Side-chain swaps in a minibinder against MntR

A tyrosine sits in a loop of MntR, a transcriptional regulator from Bacillota, at a site otherwise built mostly from helices. The starting design, a 70-residue minibinder, lays two helices against this site and runs its connecting loop past the tyrosine. All structures here are models, so every effect on binding is a prediction, not a measurement.

Target sequence: MDKIKESGENYLETILILMEKKGSVRSVDIVEELGYSKSSVSRGVNLLKEKGYIEIDSDGYISFTKDGDQAVKRIYERHRILTDFLISLGVPKSVAEDDACKIEHVISEKTMDIIKGMMSK

Starting binder: SPLSPELRRFLEQNKARRRAVRARVRQERAQQGEEPPEEDEAHANGTPEEQKEALARFYALLAKKLGLNQ

Backbone model:
């Protein structure tokens, strides 16, 4: 299973936020939101398209594919599982959320599966 | 379709964390006379040091839960 890097996660999350705020999203909106160069945004967006997470229409408007929607849900699911795990061990909620955010993109799927197993009981 | 309140909060918190990390790294490097961070570093929810520390705390807790650090 292919994982996207933190850059890909940042772009997917940014597109989702902009979709809610503006209703439609093009690369220029992402450039403005992140303050990155046009070339870097173009490369990141095109990589998401190449991997099948987004589509870009003839006018430049971005939409999520089914895989893109699932990728965002997976990112959030990992965050929730890690946060809840840390809370179950006695970590205060705000600390658990912060720690989960810092580690969720580097934890292996195997480690996540073990944690899910511990949490489902 | 509108985002769930929980997902929206998660996304906004991540955005805020990434911006704060970028600002901290820029400030620290400027004070040390170093080049500003690369854009790849701007995608992170923590500095490499912060991420390493969080991961170490996580593995310590996991090991304790599993009985490995007695």
């Amino acid at each position: 299973m292919d994982k996207i890097k933190e850059s890909g996660e940042n772009y997917l999350e940014t597109i989702l936020i902009l979709m809610e705020k503006k209703g439609s999203v093009r690369s220029v909106d992402i450039v403005e939101e992140l303050g990155y160069s046009k070339s870097s945004v173009s490369r990141g967006v095109n990589l998401l398209k190449e991997k099948g997470y987004i589509e870009i229409d003839s006018d430049g408007y971005i939409s999520f594919t089914k895989d893109g929607d699932q990728a965002v849900k997976r990112i959030y699911e990992r965050h929730r599982i890690l946060t809840d795990f840390l809370i179950s061990l006695g970590v205060p909620k705000s600390v658990a959320e912060d720690d989960a955010c810092k580690i969720e993109h580097v934890i292996s799927e195997k480690t996540m599966d073990i944690i899910k197993g511990m949490m489902s009981k | 379709s509108p985002l769930s309140p929980e997902l929206r909060r998660f996304l906004e918190q991540n955005k805020a964390r990434r911006r704060a990390v970028r600002a901290r790294v820029r400030q620290e490097r400027a004070q040390q006379g170093e080049e500003p961070p690369e854009e790849d570093e701007a995608h992170a929810n923590g500095t490499p040091e912060e991420q390493k520390e969080a991961l170490a705390r996580f593995y310590a807790l996991l090991a304790k839960k599993l009985g490995l650090n007695q």

Swaps always refer to binder residues, and each mutant is built on the best design so far.

Mutant 1. N14→R. In the binder's first helix, N14 hydrogen-bonds to target E13. The mutant is predicted to perform on par with the starting design, which stays in place. The arginine forms salt bridges with target E9, E13 and E104, while binder R9 loses its bridge to target E97. The cost of burying charges may cancel what the new pairs offer.

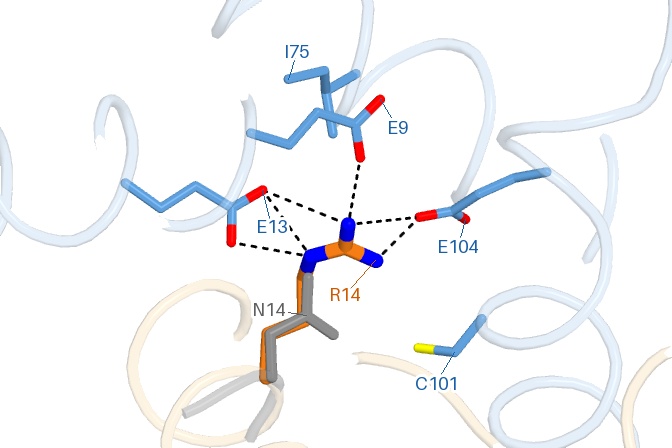
N14→R beside target E9, E13 and E104, with the old side chain gray, the new one orange and target residues blue. Throughout, dashed lines are the polar contacts of just the one model drawn; some don't hold up in repeat predictions, and the text doesn't count them.

Mutant 2. F10→M + R57→G. F10, in the first helix, rests on target I75, Y76 and H79, and R57, in the second, pairs with target D99. Together the swaps are a large setback for predicted binding. Methionine touches target H79 and R80 but leaves I75 and Y76, and glycine makes no lasting contact. The lost ring, the lost salt bridge and glycine's tendency to loosen a helix could each contribute.

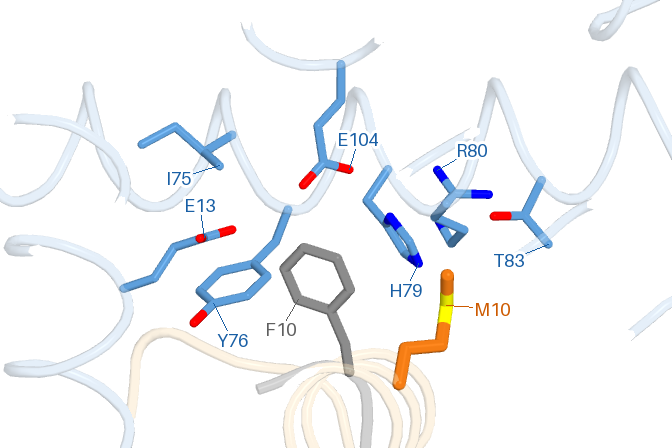
F10→M among target I75, Y76, H79 and R80.

Mutant 3. R17→W + Q51→Y + K65→I. R17, in the first helix, pairs with target D98 and lies against C101. In the second helix, Q51 hydrogen-bonds to target E6 and touches K102, and K65 leans on target L89. The computed effect on binding is strongly negative. The binder cannot be placed reliably on the target, so there are no new contacts to explain the drop.

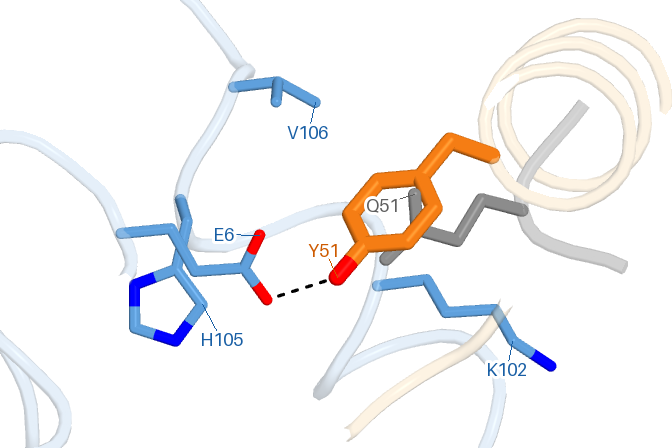
Q51→Y with target E6, K102, H105 and V106.

Mutant 4. E39→D + N45→L. Both sit in the binder's connecting loop. E39 lies on the target's loop tyrosine, Y36, and hydrogen-bonds to S40 and the S37 backbone, while N45 touches target C101 and bonds to its backbone. Following the swaps, the modelled complex shows improved binding, and both are carried forward. Aspartate keeps the glutamate's contacts, adds a hydrogen bond to target S37 and packs on S40. Leucine gives up the backbone bond but stays against C101. A snugger fit to the serines or a more hydrophobic partner for the cysteine could be responsible.

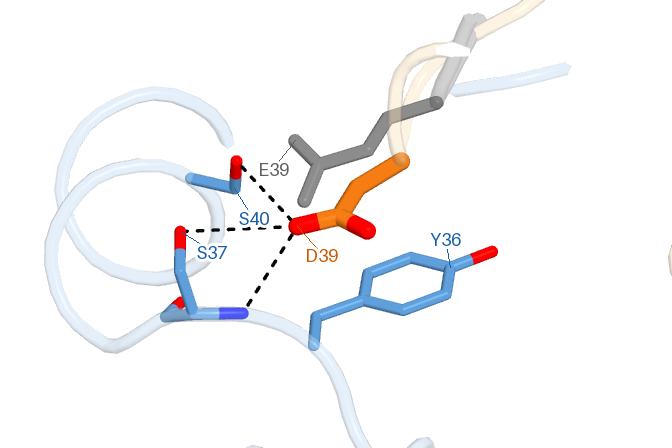
E39→D next to target Y36, S37 and S40.

Mutant 5. L7→I + D39→E + H43→A. L7, in the first helix, rests on target Y76. In the loop, D39 holds target Y36, S37 and S40, and H43 only grazes target E6 in this model. The predicted outcome is no real change, and the swaps are dropped. Isoleucine still meets Y76, glutamate bonds to both serines, and alanine settles against target S7 and N10. Either acid seems workable at 39, though opposing effects could be hidden here.

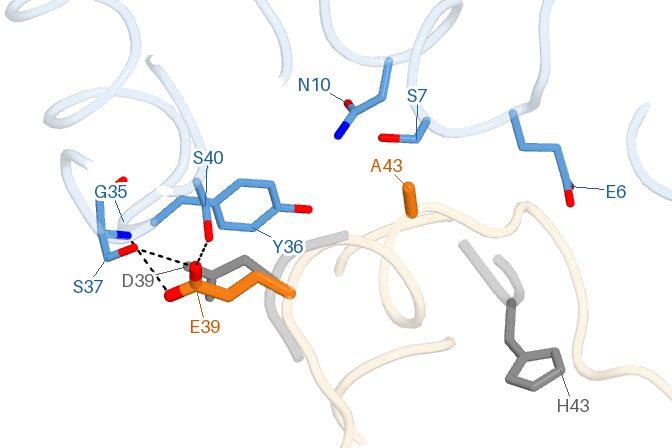
D39→E + H43→A with target S7, N10, Y36, S37 and S40.

Mutant 6. L45→F. This loop leucine lies against target C101. The mutant is expected to bind about as well as the best design so far, so leucine stays. The ring keeps C101 and reaches target H105. There appears to be room for a larger hydrophobic side chain, but little reward for it.

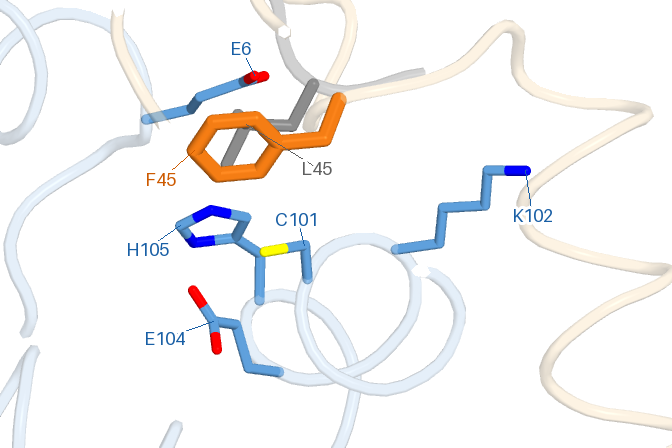
L45→F beside target C101 and H105.

Mutant 7. L3→M + F58→Y. L3, near the binder's N-terminus, touches target L16 and E20. F58, in the second helix, sits in a hydrophobic patch with target F85, I103 and I115. In the prediction, this mutant performs on par with the best design so far and is not kept. Methionine retains the packing but loses a backbone hydrogen bond to E20, and tyrosine trades I115 for target I107. Both swaps largely preserve size and character, which probably explains the tolerance.

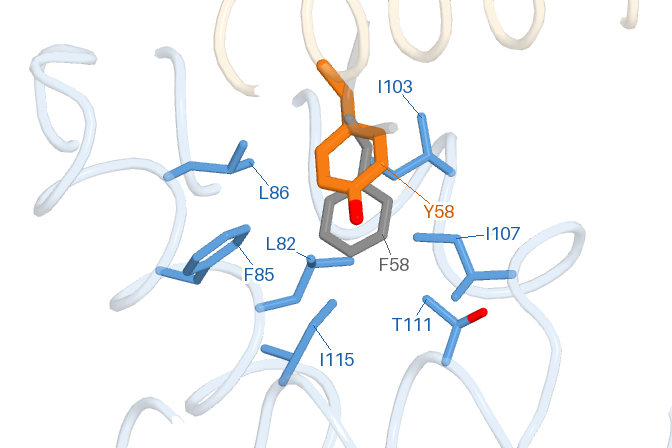
F58→Y among target F85, I103, I107 and I115.

Mutant 8. Q51→K. In the current model, Q51 lies along target K102 and hydrogen-bonds to H105. Introduced into this binder, the swap improves predicted binding and is carried forward. Lysine still lies along K102 and forms a salt bridge with target E6. Because the swap comes alone, the credit is its own, and the likely reason is a flexible positive side chain reaching a nearby acid.

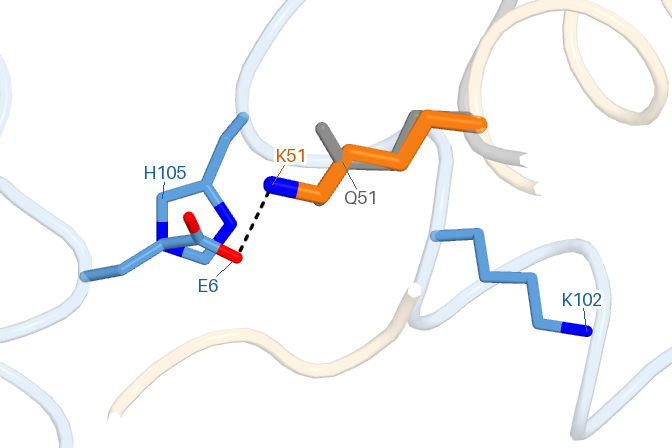
Q51→K with target E6, K102 and H105.

Mutant 9. N14→H + D39→W + Y59→I. N14 bonds to target E13, D39 holds target Y36, S37 and S40, and Y59, in the second helix, brushes target I107. The effect on modelled binding is negative. Histidine bonds to target E13 and E104, and isoleucine finds no stable partner. Tryptophan lies on target S7, Y11 and S40 without the aspartate's hydrogen bonds, a plausible but unisolated cause of the decline.

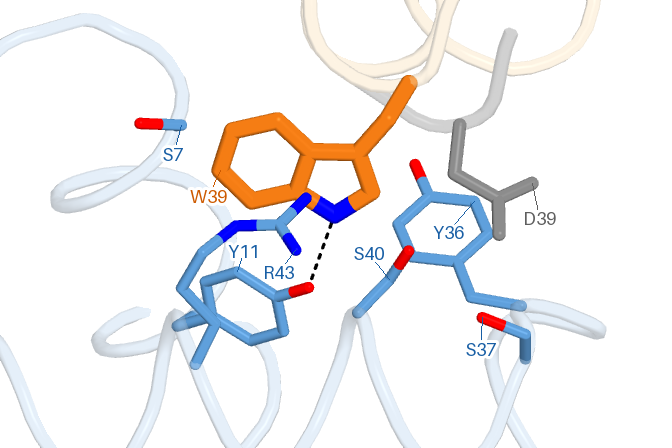
D39→W near target S7, Y11, Y36, S37 and S40.

Mutant 10. R9→H + A42→W + F58→Y. R9, in the first helix, pairs with target E97 but also sits near the like-charged K93. A42, in the loop, touches target Y36 and bonds to it through the backbone, and F58 fills the hydrophobic patch. With these swaps, the complex shows impaired binding in the prediction. Histidine and tryptophan both lose steady contact, while tyrosine meets target F85, L86 and I103. Since mutant 7 tolerates that tyrosine, suspicion falls on the other two swaps.

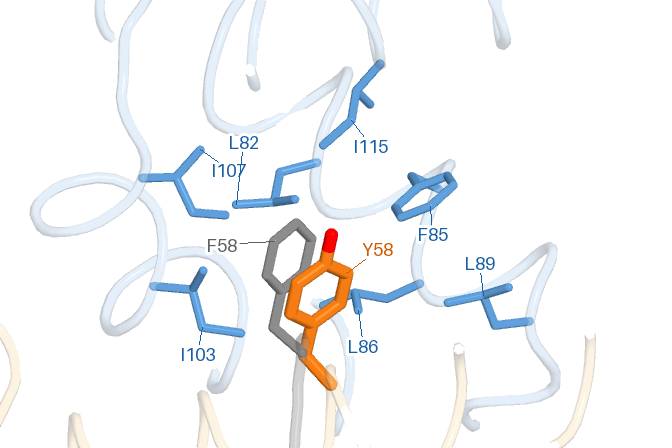
F58→Y among target F85, L86 and I103.

Mutant 11. D39→N + A54→H + Y59→M. D39 grips the target's Y36 loop, A54 in the second helix sits against target D99 and K102, and Y59 grazes target I107. The computed outcome is a steep decline in binding. Asparagine merely brushes target R43, and binder A42 also leaves Y36. Histidine keeps only K102, and methionine meets target T111. The serines may need a charged hydrogen-bond acceptor, or the histidine may crowd the second helix out of position.

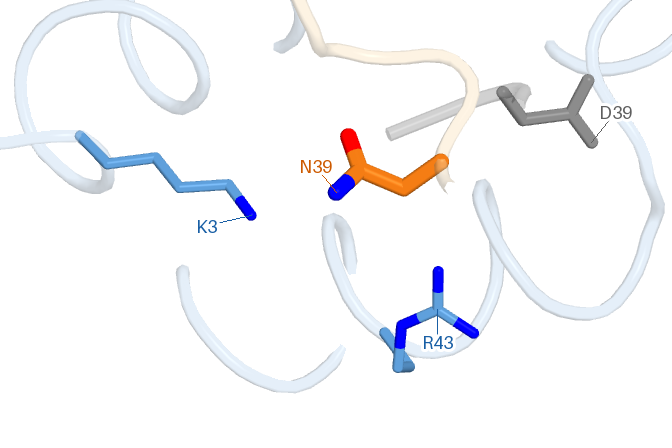
D39→N with target K3 and R43, the old binder laid onto the new pose.

Mutant 12. F10→K. The F10 ring rests on target I75, Y76 and H79. This mutant is predicted to be a weaker binder than the best design so far. Lysine keeps Y76 and H79 and gains a salt bridge to target E104, but loses I75. As with methionine in mutant 2, a slim chain seems to cover this surface less well than a ring, and the added charge pair does not compensate.

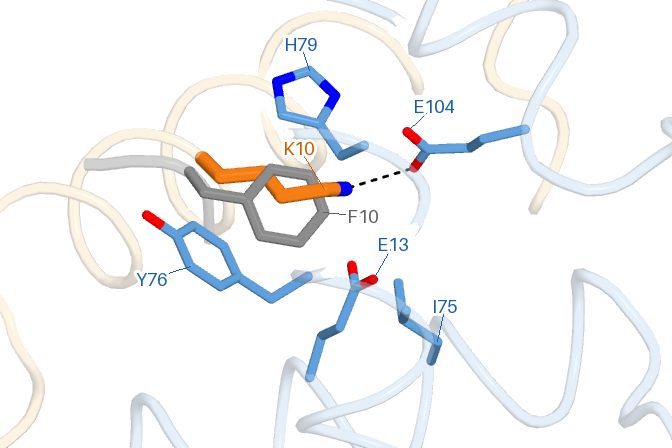
F10→K with target I75, Y76, H79 and E104.

Mutant 13. N14→R + A23→V. N14 bonds to target E13, while A23, farther along the first helix, has no regular partner. Against the target, the mutant is predicted to match the best design so far, and it is set aside. Valine stays out of the interface. Arginine again bridges target E9, E13 and E104, and binder R9 again loses target E97, so the same trade-off may apply.

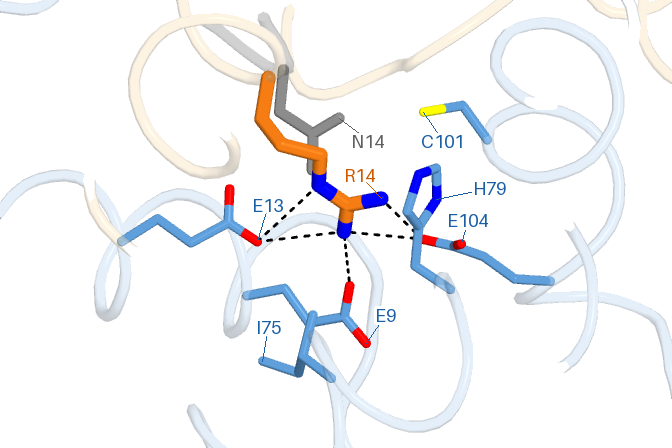
N14→R beside target E9, E13 and E104.

Mutant 14. L3→K + A54→L + F58→T. L3 touches target L16 and E20, A54 meets target D99 and K102, and F58 contacts target F85, I103, I107 and I115. The combination is a severe setback for expected binding. Lysine only skims E20, leucine adds I103 to the alanine's contacts, and threonine touches just target L86. A small polar residue probably leaves the hydrophobic patch underfilled, though the other swaps may share the blame.

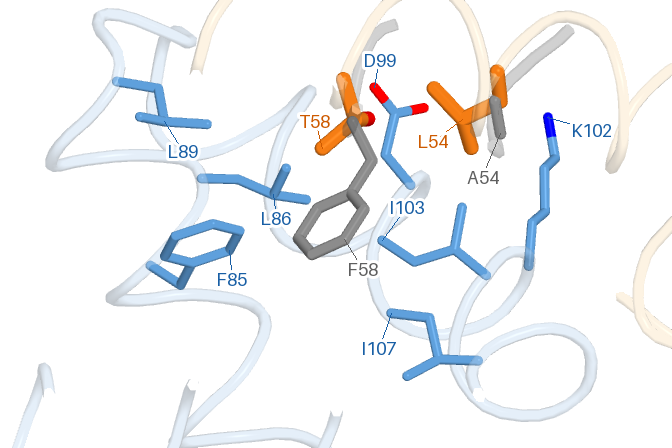
F58→T + A54→L with target F85, L86, D99, K102 and I103.

Mutant 15. E12→I + N14→L + D39→Y. E12, in the first helix, grazes target I17, N14 bonds to target E13, and D39 bonds to target S37 and S40. The predicted effect on binding is negative. Isoleucine is as peripheral as the glutamate was, and leucine touches E13 without a hydrogen bond. Tyrosine moves to target S7 and Y11, bonding to the latter. As with tryptophan, a ring at 39 gives up the bonds to S37 and S40, which may account for part of the loss.

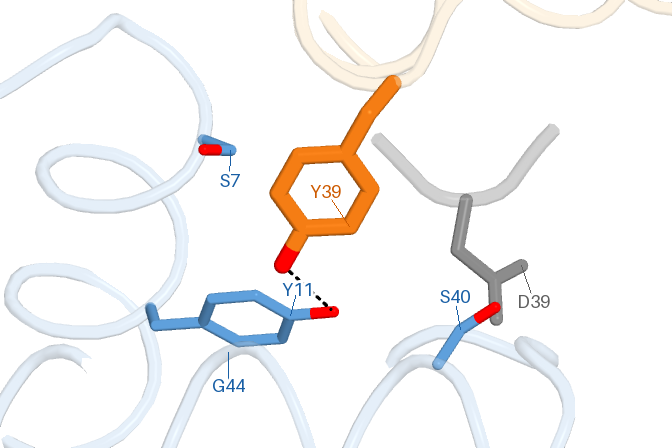
D39→Y near target S7, Y11 and S40, the old binder laid onto the new pose.

Mutant 16. R9→Y + F58→L. R9 pairs with target E97 close to K93, and F58 occupies the hydrophobic patch. After these swaps, the modelled complex shows essentially unchanged binding, and neither is kept. Tyrosine hardly reaches E97, while leucine retains target F85, I103, I107 and I115. Hydrophobic bulk seems to matter more than aromaticity at 58. The R9 bridge looks dispensable, which points toward A42→W as the trouble in mutant 10.

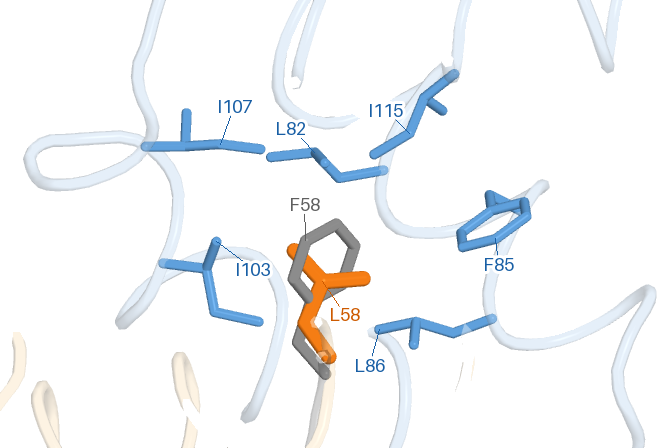
F58→L among target F85, I103, I107 and I115.

Mutant 17. A23→V + H43→A + A44→T. A23 is off the interface. In the loop, H43 now lies against target E6, S7, N10, Y11 and Y36 and bonds to N10, while A44 brushes target E6. The predicted outcome for binding is an improvement, and all three swaps are kept. Valine still has no partner, alanine meets S7 and N10, and threonine hydrogen-bonds to E6. Binder D40 gains target S7 and Y11, and D39 adds a backbone bond to Y36 as A42 lets go. The other two swaps each appear in neutral mutants, so threonine is a likely contributor, perhaps helped by the space the histidine vacates.

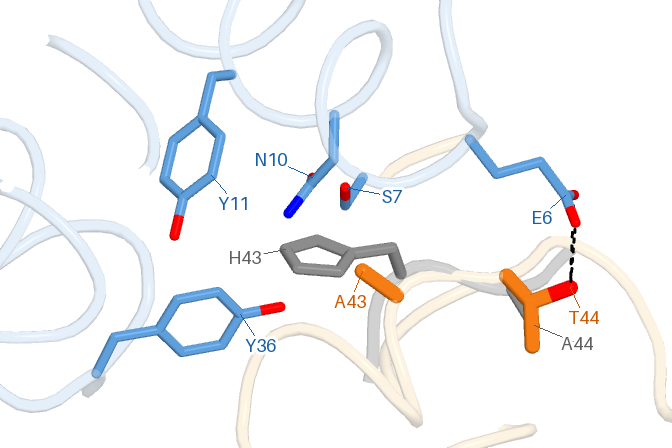
H43→A + A44→T with target E6, S7, N10, Y11 and Y36.

Mutant 17 is the best design overall and is predicted, with a confidently modelled interface, to bind far better than the start. It carries A23→V + E39→D + H43→A + A44→T + N45→L + Q51→K.

Final binder: SPLSPELRRFLEQNKARRRAVRVRVRQERAQQGEEPPEDDEAATLGTPEEKKEALARFYALLAKKLGLNQ

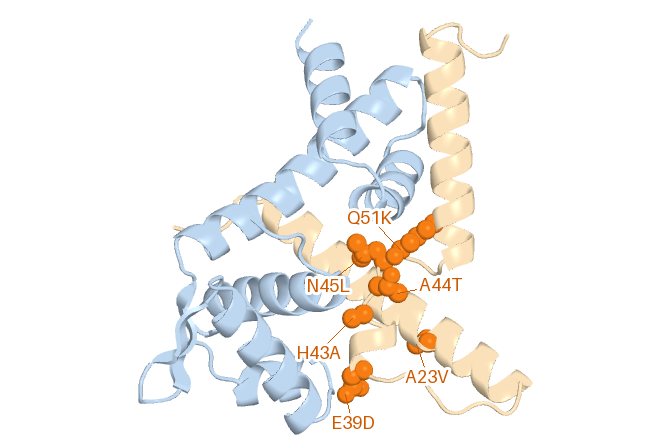
The whole final complex, with the target pale blue, the binder pale orange and side chains that differ from the start as orange spheres.

For this target, the predictions favor a hydrophobic anchor on each binder helix: phenylalanine at 10 against target I75, Y76 and H79, and phenylalanine, leucine or tyrosine at 58 against the patch around target F85 and I103. In the binder's loop, they favor an acid at 39 for target S37 and S40, and a hydrophobic residue at 45 for target C101. Target E6 is best served by lysine at binder 51, the only gain traced to a single swap, and probably by threonine at 44 beside a small residue at 43. Binder R17 and R57 keep their salt bridges to target D98 and D99, though neither is tested alone.

The predictions argue against lysine at binder 10. On the weaker evidence of combined swaps, they also disfavor methionine there, rings or asparagine at 39, bulk at 42 or 54, and a small polar residue at 58. Extra salt bridges from 14 bring no computed gain, so a new charge pair is no guarantee of a better design.